# Fitting a nanobody to a MarR-type helical surface

A helical surface that mixes charged, polar and hydrophobic side chains poses a chemical problem: a binder must cover the greasy parts without leaving buried polar groups unpaired. Here that surface belongs to an HTH marR-type domain-containing protein from Pseudomonadota.

Target sequence: MPIRSKCACTRVRRAARVLTSLYDEALATTGLTIAQFALLRAVGRLETPNVSELAEEMALERSTLGRNVLVLQRMRLLDVTEGDDLRARRITMTTRAQRLVSSCLPKWEQAQRKVEARLGKEGVSTLFGLLERLEAVT

Starting nanobody: QVQLVETGGGLVQPGGSLRLSCTASGFSSRIQFMTWYRQAPGKQRELVAVIDTKYGPINYTDSVRGRFTISRDNTKNMVYLQMNSLKPEDTAVYYCNVDLGYSWGQGTQVTVSS

The predicted pose of the binder on its target:
């Protein structure tokens, strides 16, 4: 094993970078990164969220989330309702985004299968349980 | 712990129909996707159909498009797969899944044979 760090944070961050690369590669032909795909899925899951709700869901600062939304809006993947009150603006997926997410699902699932092949079914279950415990530390 | 129970499989002749049902329980958050997969002997598991709990059916694999319909009960966490014009190539164990996760049930066998 090339990794020797005893720091939990370092270990998790390295694993996240490796997984990000794996999923980005699987989605490469779609024009979406895994982060963009996850953001679109979160919008779908929350129905018509505002920026604050979406930022909380993604565990991101509002300013970072806002910039990410603008990128997807320019890609014609998100619509944001017009108005002067930014807190009241609602975010929805466009029809273009719904089709793009649909085409991404089989490719995203291929990345999921690679993770399952590497860890086994029990290994994935153990990993998710441990991540839930880590996330509860706060 | 998510539990998935598939029912409705059986033996049917080519051209026949079956309706599969799936009950999902034990989840801790709102389900966004419900899916049907199938796995024929010696082959990899194949995604068949996906329904978004908000937007409705969003994907079918090409080989079943126009013949299979995914649907759900809006008041329950149940998903259905209506399979019409069945072909021998549709023979497989059919599995449902939620949120494209790693939890699987026992599946239900569909056999299309004369």
């Amino acid at each position: 094993m090339p990794i020797r760090s005893k720091c939990a944070c370092t270990r998790v961050r390295r694993a996240a970078r490796v997984l990000t690369s794996l999923y980005d590669e699987a989605l490469a032909t779609t024009g979406l990164t895994i982060a963009q795909f996850a953001l679109l899925r979160a919008v779908g899951r929350l129905e018509t969220p505002n920026v604050s709700e979406l930022a909380e869901e993604m565990a991101l600062e509002r300013s970072t989330l806002g910039r990410n939304v603008l990128v997807l809006q320019r890609m014609r993947l998100l619509d944001v309702t017009e108005g002067d009150d930014l807190r009241a603006r609602r975010i929805t997926m466009t029809t273009r985004a719904q089709r793009l997410v649909s085409s991404c699902l089989p490719k995203w699932e291929q990345a999921q299968r690679k993770v399952e092949a590497r860890l086994g079914k029990e290994g994935v279950s153990t990993l998710f349980g441990l991540l839930e415990r880590l996330e509860a530390v706060t | 712990q998510v539990q998935l129970v598939e029912t409705g499989g059986g033996l049917v002749q080519p051209g026949g129909s079956l309706r599969l049902s799936c009950t999902a329980s034990g989840f801790s958050s709102r389900i966004q996707f419900m899916t049907w997969y199938r796995q024929a002997p010696g082959k990899q598991r194949e995604l068949v159909a996906v329904i978004d709990t908000k937007y409705g059916p969003i994907n079918y694999t090409d080989s079943v498009r126009g013949r299979f319909t995914i649907s759900r009960d809006n008041t329950k966490n149940m998903v259905y797969l209506q399979m019409n014009s069945l072909k021998p190539e549709d023979t497989a164990v059919y599995y449902c899944n939620v949120d494209l996760g790693y939890s699987w049930g026992q599946g239900t066998q569909v056999t299309v044979s004369s």

All structures and outcomes here are computed predictions, untested by experiment. Numbering runs sequentially along each chain, not by an antibody scheme. Each round changes the reference, meaning the best design so far. The first reference is the starting nanobody, which has no reliable placement on the target.

## Round 1

Is this binder improved by R30→Y + D99→W + L100→F? It appears not; predicted binding worsens. The changes put aromatic rings into CDR1 and CDR3 and remove two charges, but the nanobody still cannot be placed with confidence, so no contact explains the decline.

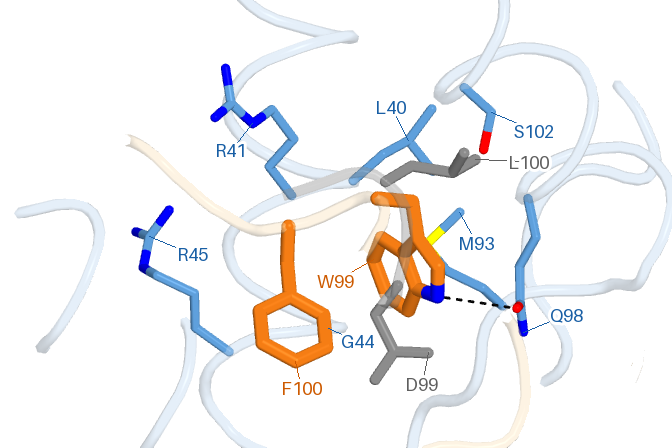
D99→W + L100→F near target R41, M93 and Q98, with the old binder laid onto the new pose, old side chains gray, new ones orange and target residues blue. Dashes in these pictures mark polar contacts in a single prediction; a bond that most other predictions lack is treated as absent in the text.

## Round 2

Does K54→E + Y55→Q + D99→F retain, exceed or fall short of the reference's binding? It is predicted to fall short. CDR2 becomes more acidic and CDR3 more hydrophobic, yet the placement stays uncertain, leaving the cause open.

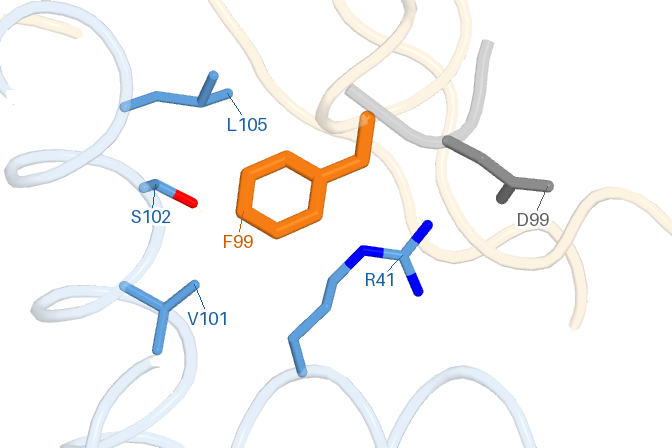
D99→F near target R41, V101 and L105, with the old binder laid onto the new pose.

## Round 3

K54→R + N59→T: keep or toss? Keep; predicted binding improves greatly, and this becomes the reference.

A defined pose emerges, with both CDR2 residues in contact. R54 forms a salt bridge with target E47 and a hydrogen bond to the backbone of target G44. T59 hydrogen-bonds to target S102 and the backbone of target S103, and rests against target P106. Arginine's reach and threonine's compact pairing of hydroxyl and methyl plausibly suit these spots, though neither change earns the credit alone.

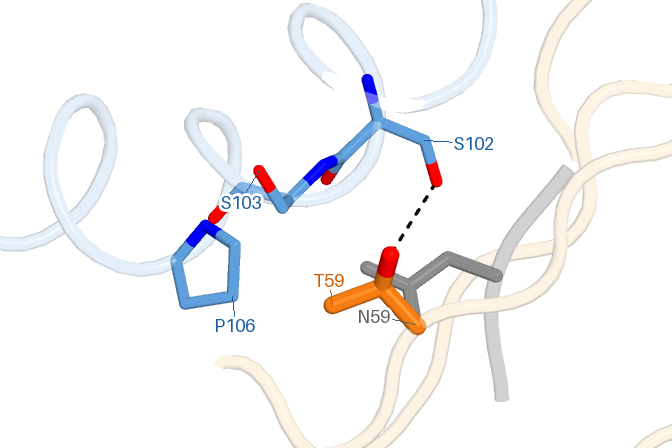
N59→T with target S102, S103 and P106.

## Round 4

Does T59→I improve the binder? Apparently not; modelled binding worsens sharply. Isoleucine still touches target P106 and reaches target L105, but the hydrogen bonds to the serines disappear. The pose shifts and, despite new contacts elsewhere, R54 loses target G44 and E47. The threonine hydroxyl probably helps hold CDR2 in register.

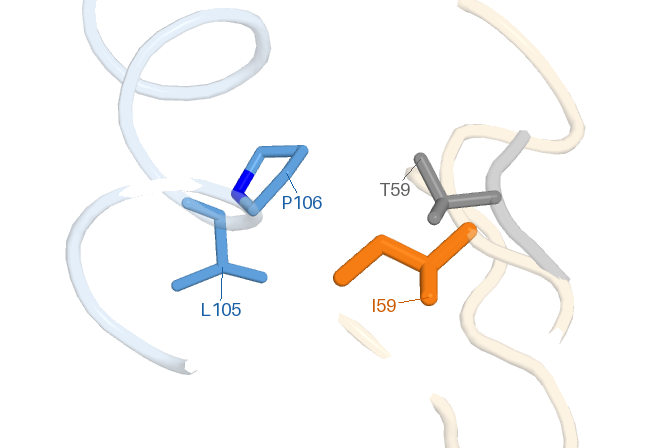
T59→I with target L105 and P106, the old binder superposed on the new pose.

## Round 5

Does L100→Y match, beat or trail the reference? It trails in predicted binding. In CDR3, L100 lies against target W108, whereas tyrosine finds no lasting contact. Framework Q44 also loses its hydrogen bond to the backbone of target R113, and added packing elsewhere does not compensate. The ring's polar tip may be unwelcome here.

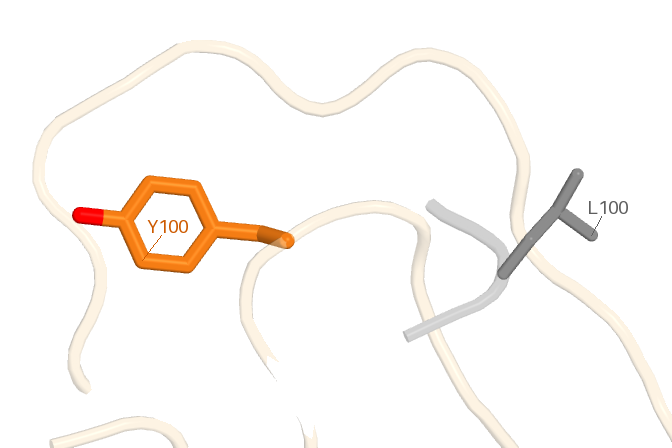
L100→Y, with the old binder laid onto the new pose and no target residue close enough to draw.

## Round 6

L100→Q: keep or toss? Toss; computed binding weakens. Glutamine gives up the contact with target W108, and binder Q44 parts from target R113. An amide is probably a poor substitute for hydrocarbon beside a tryptophan ring.

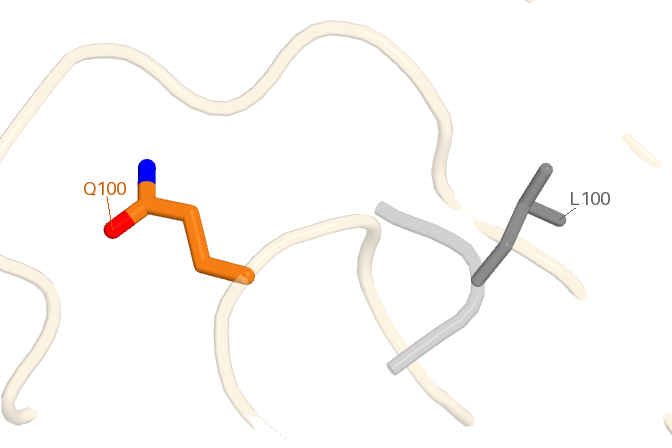
L100→Q, with the old binder superposed on the new pose and no target residue within drawing range.

## Round 7

Is the binder improved by R54→K + Y102→E? It appears not; predicted binding is about the same, and the reference stays. Lysine keeps the hydrogen bond to target G44 but loses the salt bridge to target E47. In CDR3, glutamate abandons tyrosine's packing against target V124 and F128. The contacts do not explain why these losses cost so little.

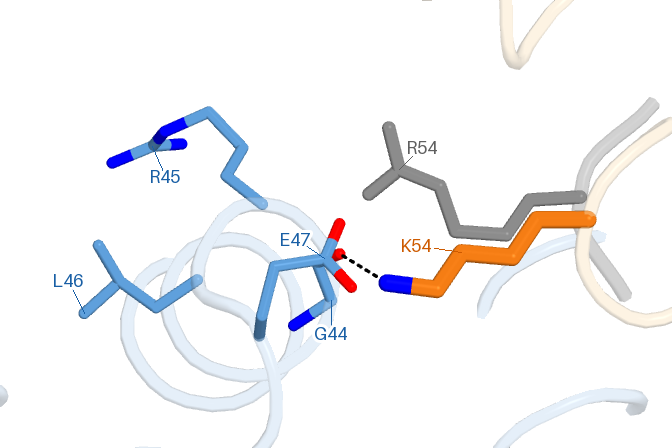
R54→K with target G44, R45, L46 and E47.

## Round 8

Does R30→K + F33→V retain, exceed or fall short of the reference's binding? It falls far short in the prediction. Before these CDR1 changes, R30 only grazes target E47 while F33 sits against target L105; afterward, no dependable pose remains. Losing the ring is a plausible cause, but the changes are not separated.

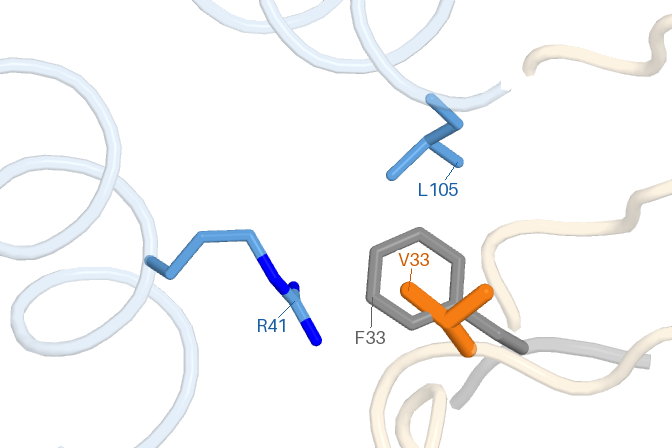
F33→V with target R41 and L105.

## Round 9

F33→I + R54→D + L100→V: keep or toss? Toss; expected binding drops steeply, and the placement becomes uncertain. Smaller side chains replace those touching target L105 and W108, while an acid replaces the partner of target E47. Poorer packing and charge repulsion could both contribute.

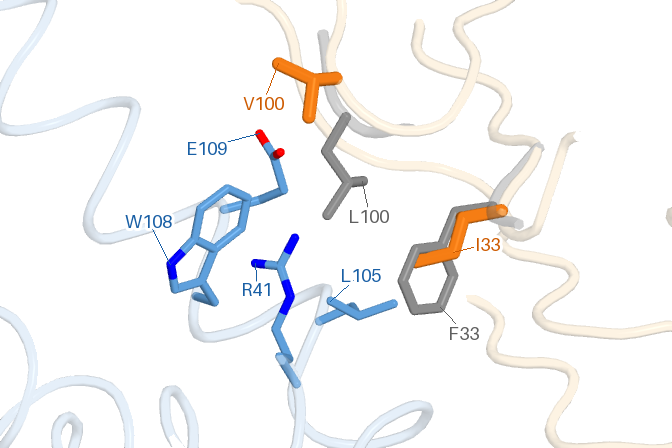
L100→V + F33→I near target L105 and W108, with the variant laid onto the earlier pose.

## Round 10

Does Y102→W improve the binder? It appears so; predicted binding strengthens, making this the reference. Tryptophan preserves tyrosine's contacts with target V124 and F128 and extends to target Q112, V115 and E116. Its larger ring seems to cover more helical surface, outweighing the loss of binder Q44's contacts with target R113.

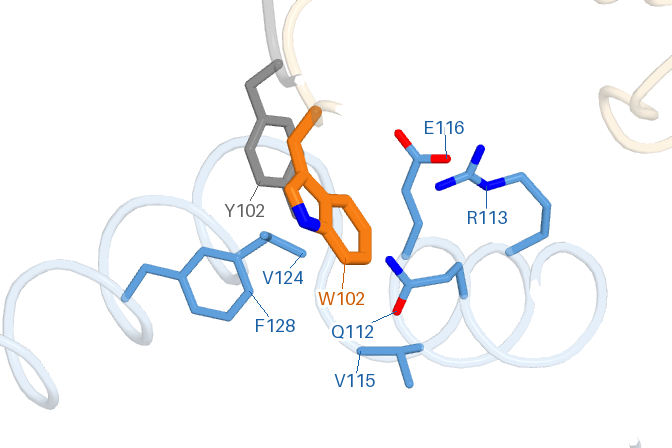
Y102→W with target Q112, V115, E116, V124 and F128.

## Round 11

Does L100→F match, beat or trail the reference? It roughly matches it in modelled binding, so the reference stands. Phenylalanine keeps target W108 and adds target R41, L105 and E109, although the wider contact brings no clear gain. Its tolerance suggests that tyrosine's difficulty here comes from the hydroxyl.

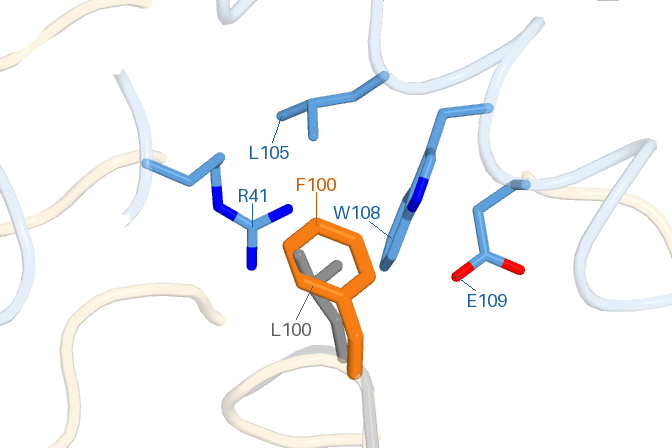
L100→F with target R41, L105, W108 and E109.

## Round 12

R54→K + T59→S + L100→I: keep or toss? Toss; predicted binding is much weaker. Lysine loses the salt bridge to target E47. Serine still hydrogen-bonds to target S102, but loses the bond to its backbone and the packing against target S102 and P106. Isoleucine retains target W108 and adds target L105. Each change looks conservative, and their shares of the damage are unknown.

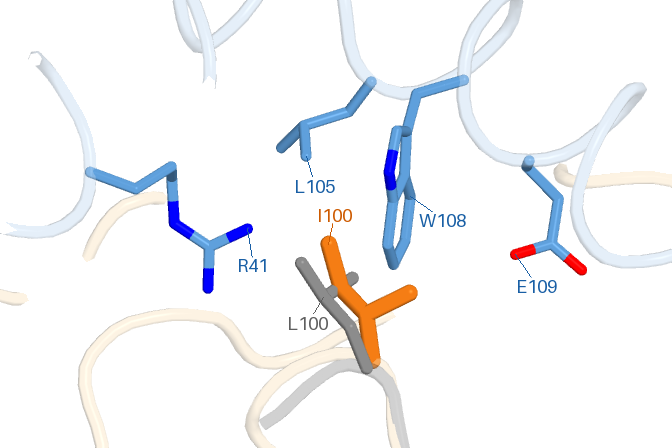
L100→I with target R41, L105, W108 and E109.

## Round 13

Is the binder improved by F33→L + L100→K? It appears not; computed binding worsens greatly, and no trustworthy pose survives. The ring against target L105 is gone, and a charge replaces the leucine beside target W108. Either could disrupt this hydrophobic patch.

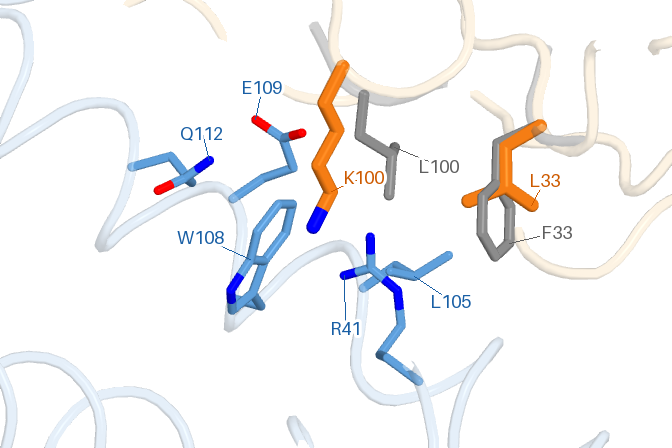
L100→K + F33→L near target R41, L105 and W108, with the variant laid onto the earlier pose.

## Round 14

Does P57→N + T59→Y + L100→K retain, exceed or fall short of the reference's binding? It is predicted to fall far short. In CDR2, proline's packing against target Q98 and S102 dwindles to a glancing touch. Y59 keeps target P106 but loses the hydrogen bonds to target S102. K100 leaves target W108 and sits near target R45, where like charges may repel.

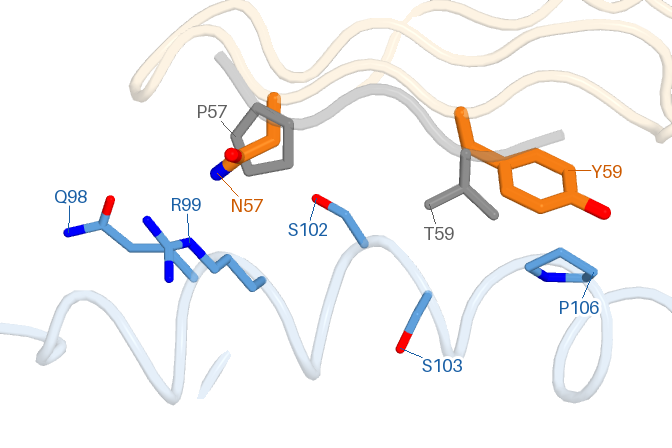
T59→Y + P57→N with target Q98, R99, S102 and P106.

## Round 15

T53→I + L100→F + G101→E: keep or toss? Keep; modelled binding improves, and this becomes the reference.

F100 again spreads from target W108 to target R41, L105 and E109, and binder Q44 regains its hydrogen bond to target R113. Positions 53 in CDR2 and 101 in CDR3 make no persistent contact before or after. Since L100→F alone is neutral, the other changes may act indirectly, perhaps through loop shape or charge; the contacts do not settle it.

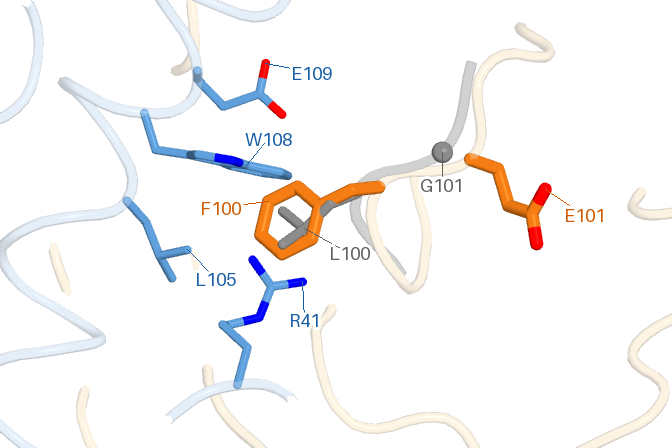
L100→F + G101→E with target R41, L105, W108 and E109.

## Round 16

Does V50→R + P57→T improve the binder? Apparently not; predicted binding falls sharply. In CDR2, arginine trades valine's packing against target L105 for a salt bridge with target E109, while threonine loses proline's contacts with target Q98, R99 and S102. Framework L47 also separates from target P106 and E109. The new charge pair seemingly cannot repay so much lost packing.

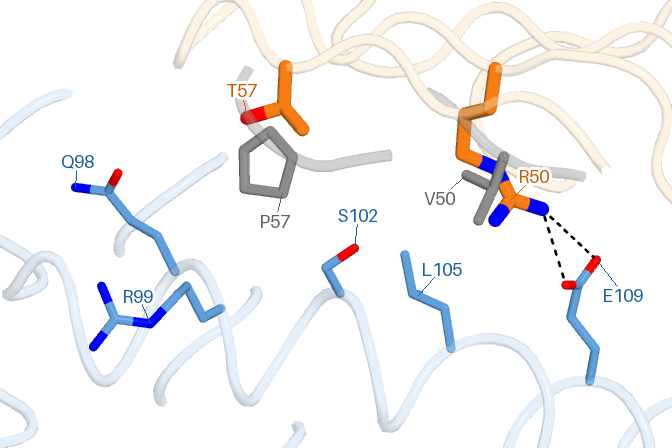
P57→T + V50→R with target Q98, S102, L105 and E109.

## What this target wants

The best design comes from round 15. It carries T53→I + K54→R + N59→T + L100→F + G101→E + Y102→W and is predicted to bind far better than the start.

Final sequence: QVQLVETGGGLVQPGGSLRLSCTASGFSSRIQFMTWYRQAPGKQRELVAVIDIRYGPITYTDSVRGRFTISRDNTKNMVYLQMNSLKPEDTAVYYCNVDFEWSWGQGTQVTVSS

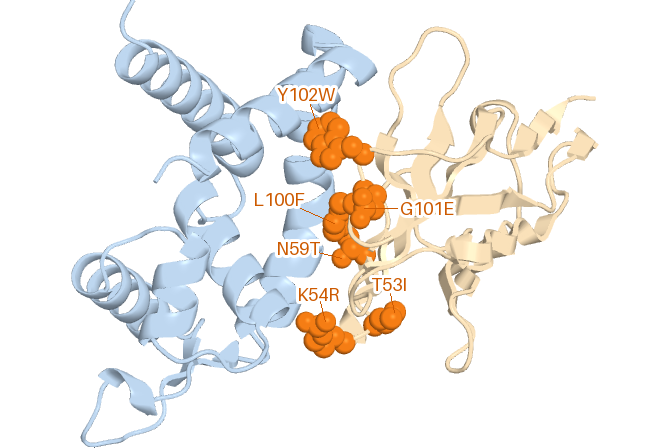
The final complex, with the target pale blue, the binder pale orange and side chains that differ from the start as orange spheres.

In CDR2, the predictions favor threonine at 59, which hydrogen-bonds to target S102 while touching target P106. Arginine at 54 pairs with target E47, though one lysine variant does about as well without that bridge. In CDR3, they favor leucine or phenylalanine at 100 against target W108, and tryptophan at 102 over target V124 and F128.

They also favor retaining hydrophobic F33 and V50 around target L105, and P57 beside target Q98, although that evidence comes only from combined changes. The framework adds polar contacts whose importance is untested, including binder Y37 with target E109 and binder R45 with target E116.

The predictions argue against isoleucine at 59, polar side chains at 100, and combinations that shrink F33 or sacrifice packing for a new charge.